# Mutations at the interface of a minibinder with a bacterial pleckstrin homology domain

The target was a pleckstrin homology domain-containing protein from Flavobacterium, possibly a single domain of it. Its site combined a hydrophobic N-terminal patch (I3, F4, A6, I7), strand and loop residues around K38–M43 and V54–S60, and neighbouring helical residues. All structures and binding effects were computed rather than measured.

Target sequence: MGIFNAILGNASEVDIEKINKEFEPILIDTEKIEKAFKLIKDMFIFTNKRIILVEKELTSTKANYISIPYSSIIKFSKESAGILDLDAELKIWIKGNDMPVVKQFGKNNENINAVYRVLSQHILK

The starting binder had 66 residues, forming an N-terminal loop and three helices: SPLDWEFDFTKKEQDSIVKLIVDNASEEEFKDLVELMRKQMSPEIFAKFLPILDEALRLIKEREAQ

This is the structural model for those sequences.
């Protein structure tokens, strides 16, 4: 369902100060959160060392925290939404994984472009 | 933390999702969306969306009445 995926892709940038205290226990020395984006059930946290991808289930309050070192990313893509599509995919390929990480963003592409740019900043020279 | 963002929507987020639904769904498509959401979510999480769904339905019916 295109509308359902677009709802899940509703994104906003997160105020870093609001999440620092909650993530501090899992950050290492000299690691700092630089940007964070919240989707409805996911959060992208960009530090100076890695992406922390927080994924929630729609059926429980459990969350999975996935650490992706920038050095493990071999390529990434964003799609432009088609005429009838309400969402667009962001894909991130990680060394050793058969399938990319895929996240849907709503058609208003401000946040998918921001995420793509932050990936670019960390992965490109 | 996950708890600070666990399906508690700001007014801006609510308005954004309401607009998305109203701009893109007929009343029949809205009913299909609600049924899909109910099947994909726990009752507790689905309940977090009810204010959004109620407002979207109100606006869809308002549009259809014109």
């Amino acid at each position: 369902m295109g509308i359902f995926n677009a709802i899940l892709g509703n994104a906003s940038e997160v105020d870093i100060e609001k999440i620092n205290k909650e993530f501090e226990p899992i950050l290492i020395d000299t690691e700092k959160i630089e940007k964070a984006f919240k989707l409805i059930k996911d959060m992208f946290i960009f530090t100076n060392k890695r992406i922390i991808l927080v994924e929630k289930e729609l059926t429980s309050t459990k969350a999975n925290y996935i650490s992706i070192p920038y050095s493990s990313i071999i390529k990434f893509s964003k799609e432009s939404a088609g005429i009838l599509d309400l969402d667009a995919e962001l894909k991130i390929w990680i060394k050793g994984n058969d399938m990319p990480v895929v996240k849907q963003f709503g058609k208003n592409n401000e946040n998918i472009n921001a995420v793509y740019r932050v990936l670019s900043q960390h992965i490109l020279k | 933390s996950p708890l600070d963002w666990e399906f508690d929507f700001t007014k801006k987020e609510q308005d954004s999702i309401v607009k998305l639904i109203v701009d893109n769904a007929s009343e029949e498509e809205f009913k299909d969306l609600v049924e899909l959401m109910r099947k994909q979510m726990s009752p507790e999480i689905f309940a977090k969306f009810l204010p959004i769904l109620d407002e979207a339905l109100r606006l869809i019916k308002e549009r259809e009445a014109q």

Each step mutated the reference, meaning the best binder so far. Position numbers refer to the binder, and target residues are marked as such.

## The loop after helix 2

In step 1, with V to T at position 18 and S to T at position 42, predicted recognition of the target was essentially intact. Position 18, in helix 1, made no steady contact as either residue. Like serine, T42 packed on target T59 and formed a backbone hydrogen bond with target L58, which requires no particular side chain. Binder I45 lost target T59. The starting design remained the reference.

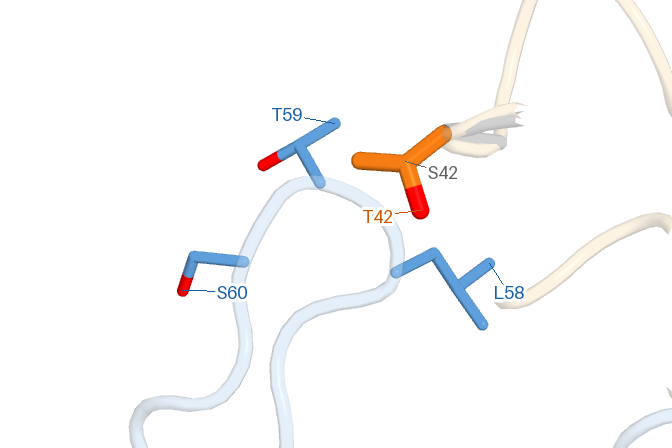
S to T at position 42 beside target L58, T59 and S60, with the old side chain gray, the new one orange and target residues blue. Only one of the repeated predictions is pictured each time, with dashes for its possible hydrogen bonds; the text goes by what most predictions agree on, which may be fewer bonds.

## The N-terminal loop and helix 2

Once step 2 introduced E to M at position 6, F to H at position 30 and Q to K at position 40, the binder was predicted to grip more tightly. In the loop, E6 had only grazed target K56 and T61. M6 formed a backbone hydrogen bond to target K38 and packed on target K38, K41, D42, M43 and K56. Flexible, nonpolar methionine plausibly suited the aliphatic stems of these lysines.

Binder L3 gained target K56, Y65 and a backbone hydrogen bond to target E22, while binder W5 left target V54 and K56. In helix 2, position 30 stayed out of contact and K40 still packed on target F4. No mutation was isolated, but all three were carried forward.

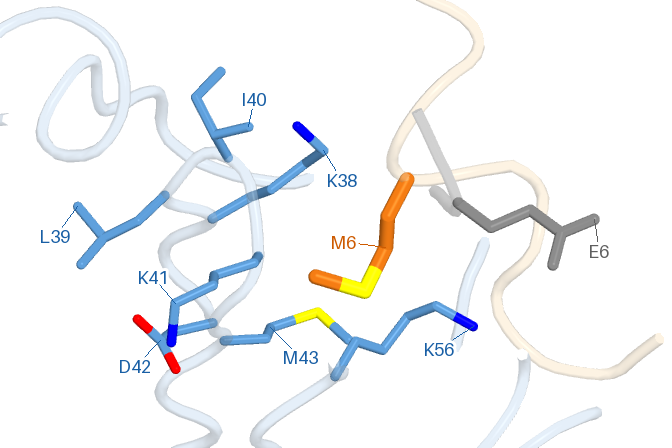
E to M at position 6, with target K38–M43 and K56.

Step 3, S to G at position 1 with E to S at position 27, was flagged as probably tighter in the prediction. S1 had only brushed target T61, and G1 made no steady contact; neither did either residue at position 27, in helix 2. Binder L3 lost target K56. The contacts did not explain the gain. This variant became the reference.

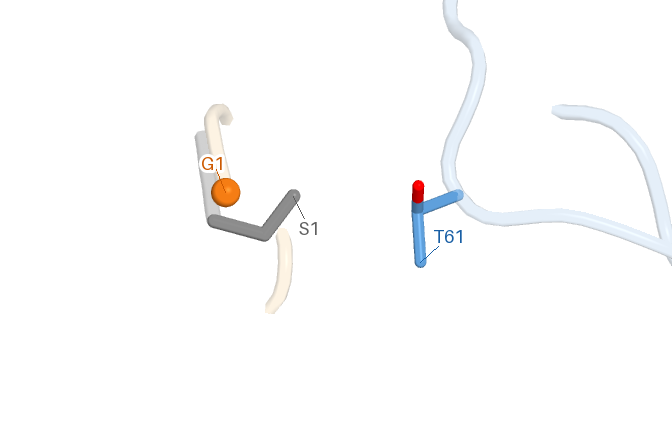
S to G at position 1, with target T61.

## Hydrophobic contacts in the helices and loops

When step 4 put in N to F at position 24 and L to A at position 33, predicted affinity fell sharply, and no reliable binding mode emerged. N24, in helix 1, had packed on target I3 and L86, and L33, in helix 2, on target I3, F4 and I7. Alanine may have left a cavity, or phenylalanine crowded the site. Neither was kept.

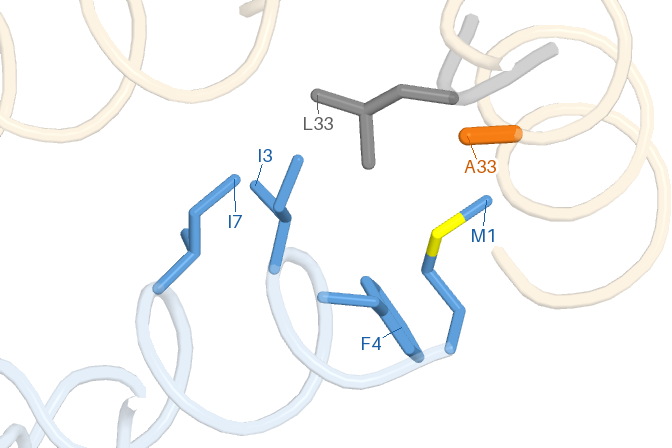
L to A at position 33, overlaid on the reference pose with target M1, I3, F4 and I7.

Step 5, combining F to L at position 7, E to R at position 13 and I to R at position 21, seemed to diminish modelled affinity greatly. The complex could not be confidently placed. Loop residue F7 had packed on target I40, K41, K56 and L58. In helix 1, E13 had formed a salt bridge with target K38, and I21 had touched target I7. Lost aromatic surface, charge reversal and charge against a nonpolar patch were all possible causes. The reference stood.

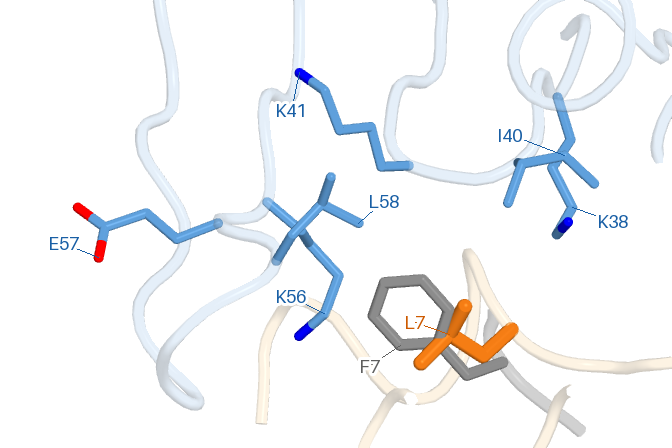
F to L at position 7, overlaid on the reference pose with target K38, I40, K41 and K56–L58.

Step 6 (L to V at position 3, L to R at position 20, F to Y at position 49) was annotated as a large predicted decline, without a dependable pose, and was dropped. L3 had packed on target E22, F23, M43, V54 and Y65, a pocket that valine might underfill. L20, in helix 1, had covered target A6 and I7, and F49, in helix 3, target I40. Those nonpolar partners offered little to an added charge or hydroxyl.

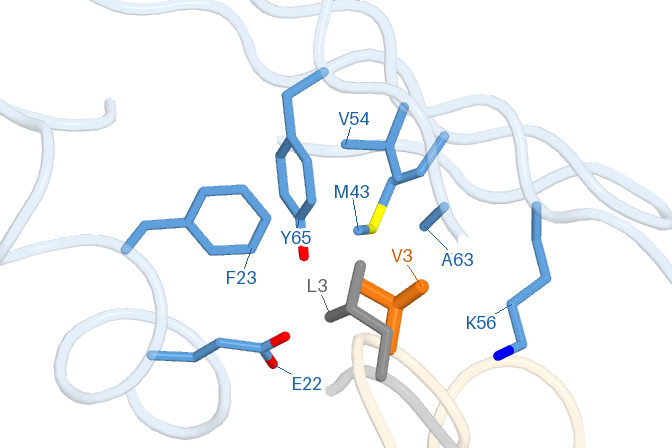
L to V at position 3, with target E22, F23, M43, V54, K56, A63 and Y65.

In the step 7 variant, with D to L at position 4, M to E at position 37 and M to Q at position 41, predicted recognition was far poorer and the pose uncertain. D4 had scarcely reached target K56. M37 in helix 2 and M41 in the following loop had both packed on target F4, with M41 also meeting target L58. Polar replacements were probably costly to bury there. The variant was discarded.

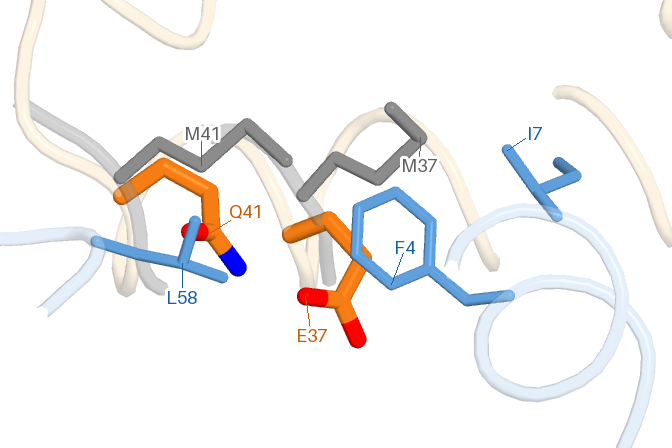
M to Q at position 41 and M to E at position 37, with target F4, I7 and L58.

Once step 8 made W to R at position 5, F to Y at position 7 and L to W at position 20, the expected grip was much looser, with no trustworthy pose. W5 had packed on target K18, I19, K38 and M43 and hydrogen-bonded to target E22. Arginine removed its ring and added positive charge near lysines, although the larger residues at positions 7 and 20 could also have interfered. None was retained.

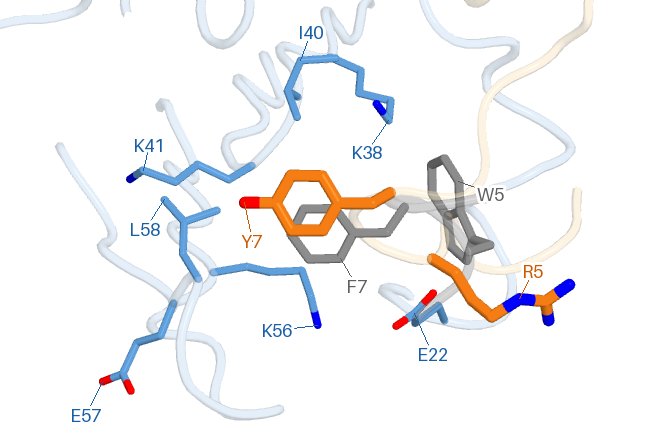
F to Y at position 7 and W to R at position 5, overlaid on the reference pose with target E22, K38, I40, K41 and K56–L58.

Step 9, F to I at position 9 with I to S at position 17, was flagged as probably far looser in the model and set aside. Loop position 9 still packed on target I40. In helix 1, S17 kept target I7 and exchanged packing on target N10 for a hydrogen bond. Despite new contacts elsewhere, binder L3 lost target M43, V54 and its bond to target E22. The new interactions apparently did not offset the reduced nonpolar packing.

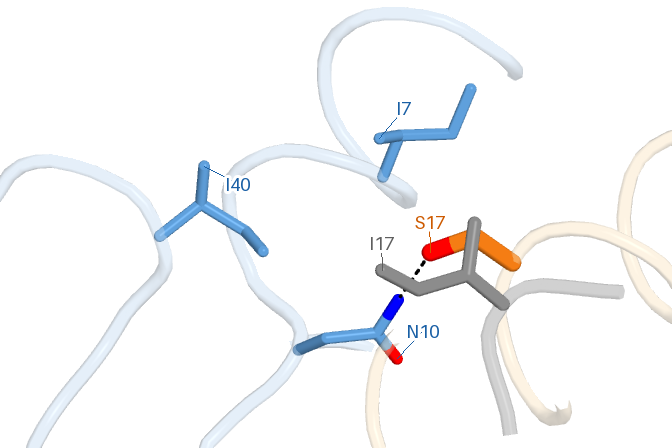
I to S at position 17, with target I7, N10 and I40.

When step 10 introduced G to S at position 1, M to W at position 6 and H to F at position 30, computed affinity fell steeply and no pose was well supported. Positions 1 and 30 had lacked steady contacts and merely regained their starting residues. The likeliest cause was therefore rigid, bulky tryptophan where methionine had fitted among target K38, K41 and M43. The reference was unchanged.

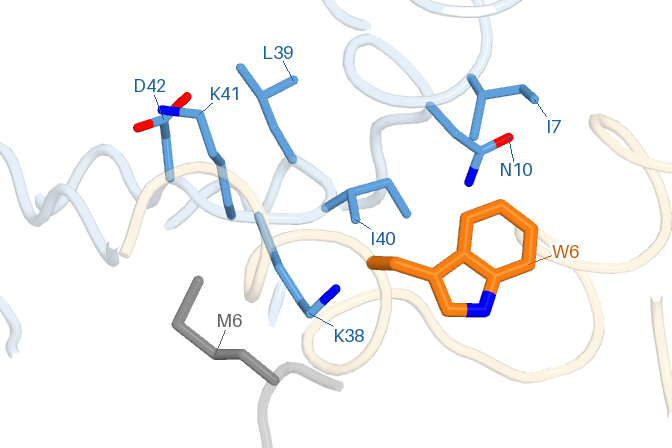
M to W at position 6, overlaid on the reference pose with target I7, N10 and K38–D42.

## Polar contacts and the interface rim

Step 11, E to H at position 13 with S to L at position 42, seemed to diminish predicted affinity severely, leaving the binding mode unresolved. Mostly neutral histidine would not reproduce the salt bridge to target K38, and leucine might have disturbed the loop pairing with target L58. Both were rejected.

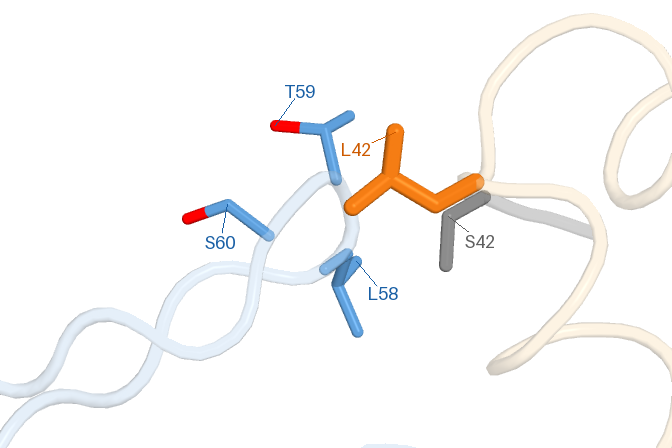
S to L at position 42, overlaid on the reference pose with target L58, T59 and S60.

Step 12 (N to Y at position 24, I to R at position 45) registered a large predicted decline and was not adopted. Y24 kept target L86 but lost target I3. In helix 3, R45 traded packing on target L58 for hydrogen bonds to the backbone of target E57 and S60. It also lay near target K56, where repulsion may have contributed. Binder W5 and M6 both lost packing on target K38.

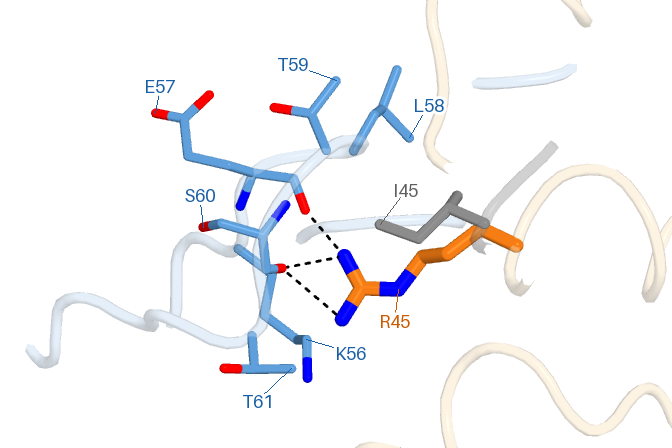
I to R at position 45, with target K56–T61.

In step 13, with L to I at position 36 and S to N at position 42, predicted recognition was poorer. I36 still packed on target M1 and F4. N42 kept serine's contacts and added a hydrogen bond to the backbone of target S60. The contacts gave no reason for the decline, although isoleucine's β-branch may have suited helix 2 less well. The reference stood.

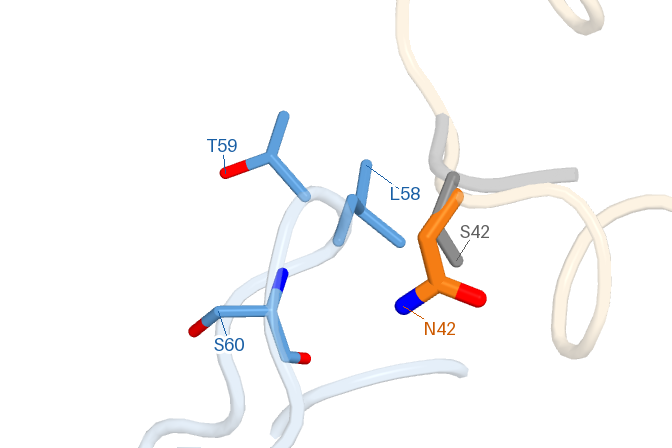
S to N at position 42, with target L58, T59 and S60.

Once step 14 made F to Y at position 7 and A to L at position 25, the modelled grip was looser. Y7 hydrogen-bonded to the backbone of target I40 and still packed on target I40 and K56, but lost target K41 and L58. Loop residue L25 packed on target I3, which alanine had hardly reached. Binder L3 lost target F23, M43 and its bond to target E22, suggesting a shifted N-terminal loop. Neither mutation was kept.

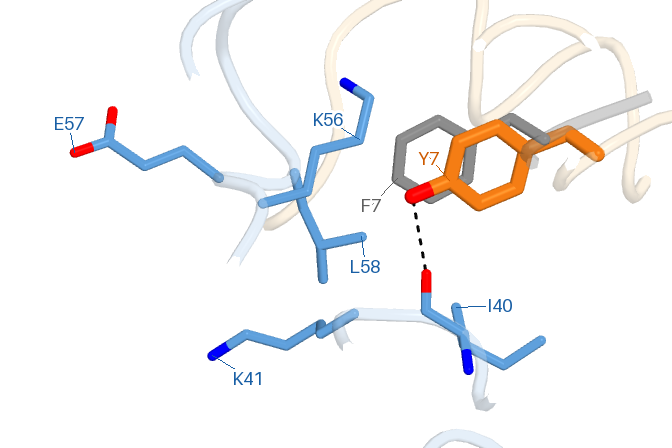
F to Y at position 7, with target I40, K41 and K56–L58.

Step 15, L to Y at position 20 with N to Q at position 24, was flagged as probably much looser in the prediction and dropped. Q24 preserved the contacts with target I3 and L86. Y20 kept target A6 and hydrogen-bonded to the backbone of target K107, but lost target I7, perhaps because its ring fitted the patch poorly.

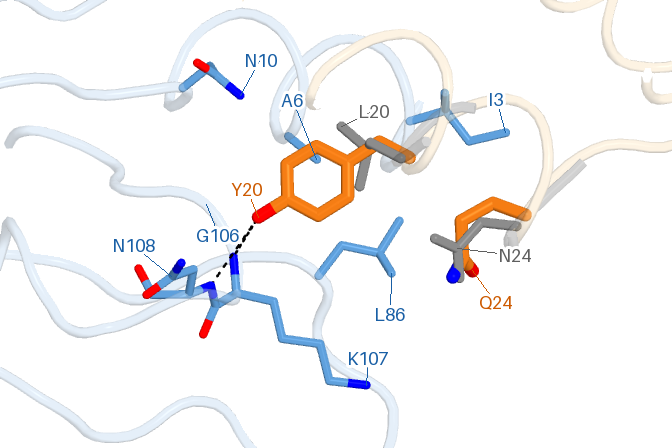
L to Y at position 20 and N to Q at position 24, with target I3, A6, N10, L86 and G106–N108.

When step 16 put in P to D at position 2, K to R at position 40 and F to L at position 49, predicted affinity fell substantially. D2 lacked proline's backbone hydrogen bond to target K56 and only skimmed target Y65. R40 kept target F4, but the smaller L49 no longer held target I40. Binder L3 also lost its bond to target E22. Either the N-terminal loop or helix 3 could have been responsible. The variant was discarded.

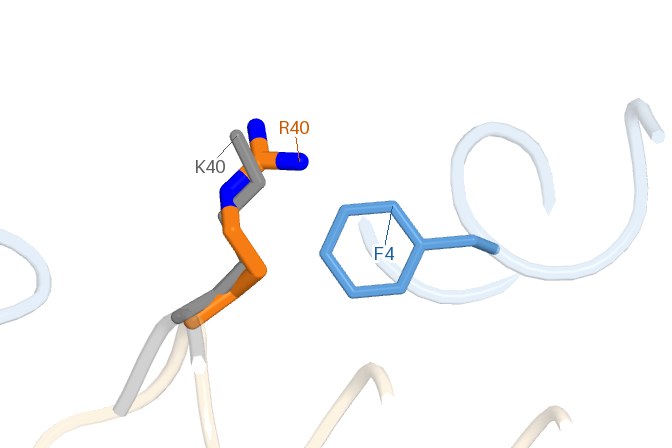
K to R at position 40, with target F4.

## The helical face around position 20

Step 17, L to M at position 20 with M to Y at position 37, seemed to diminish computed affinity greatly. M20 retained target A6 and I7. Y37 added target I7 to its contact with target F4, while binder M41 lost target F4. The ring may have crowded its neighbour, but the contacts hardly accounted for so large a drop. Neither was carried forward.

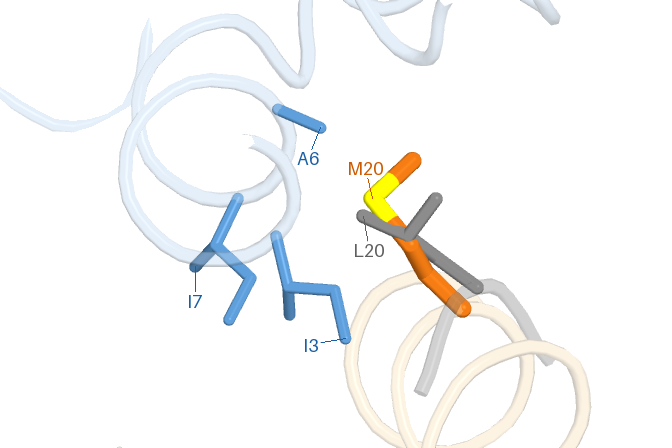
L to M at position 20, with target I3, A6 and I7.

Step 18 (L to I at position 20, S to D at position 42) was annotated as a predicted decline. I20 still packed on target A6 and I7, and D42 kept serine's contacts with target L58 and T59. Only the packing of binder L3 on target M43 was lost, leaving the cause unclear. The reference was retained.

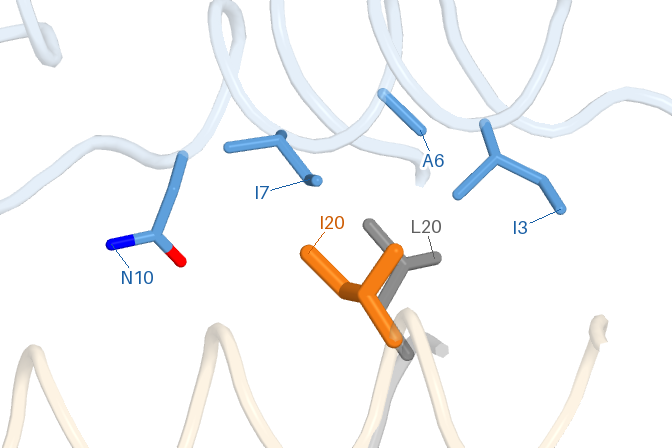
L to I at position 20, with target I3, A6, I7 and N10.

In step 19, with E to K at position 13 and N to E at position 24, predicted recognition was poorer. K13 lost the salt bridge to target K38 and instead hydrogen-bonded to target N10 and S12, possibly an inadequate substitute. E24 kept target I3 and L86 but placed a charge beside them. Neither mutation was adopted.

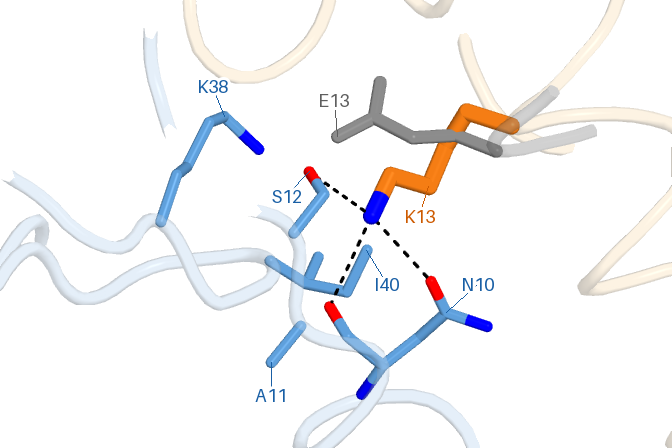
E to K at position 13, with target N10–S12, K38 and I40.

## The resulting interface

The best design came from step 3 and carried G1, M6, S27, H30 and K40. It had a confidently modelled interface and was predicted to bind far better than the starting design.

Final sequence: GPLDWMFDFTKKEQDSIVKLIVDNASSEEHKDLVELMRKKMSPEIFAKFLPILDEALRLIKEREAQ

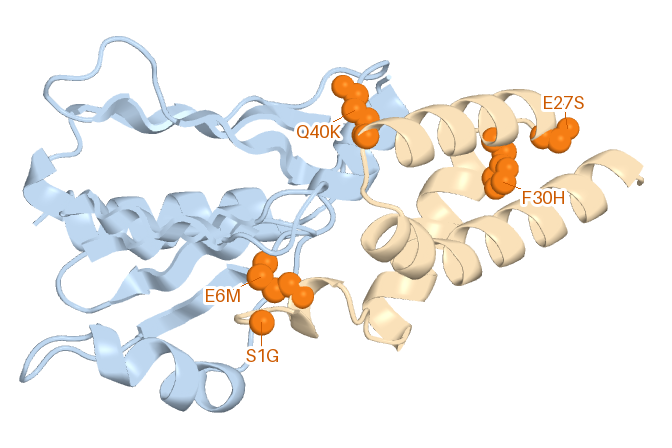
The final complex, with the target pale blue, the binder pale orange and side chains differing from the start as orange spheres.

Because mutations came in groups, individual preferences remained inferences. The predictions favored an N-terminal loop with leucine at position 3, aromatic W5 and F7, and flexible M6, packed across the target surface around M43 and K56. Backbone hydrogen bonds from positions 2, 3 and 6 accompanied this packing.

The target's I3, F4, A6 and I7 patch was best matched by nonpolar binder I17, L20, I21, L33, L36, M37 and M41, with N24 at its edge. Binder F9 and F49 covered target I40, and binder I45 met target L58. The predictions also favored an acidic position 13 opposite target K38 and serine or threonine at position 42.

They disfavored charge against nonpolar surfaces, added positive charge near target lysines, smaller side chains at packed positions, and hydrogen bonds gained at the expense of packing. Every variant replacing L20 was predicted to bind less well, even when its contacts were preserved.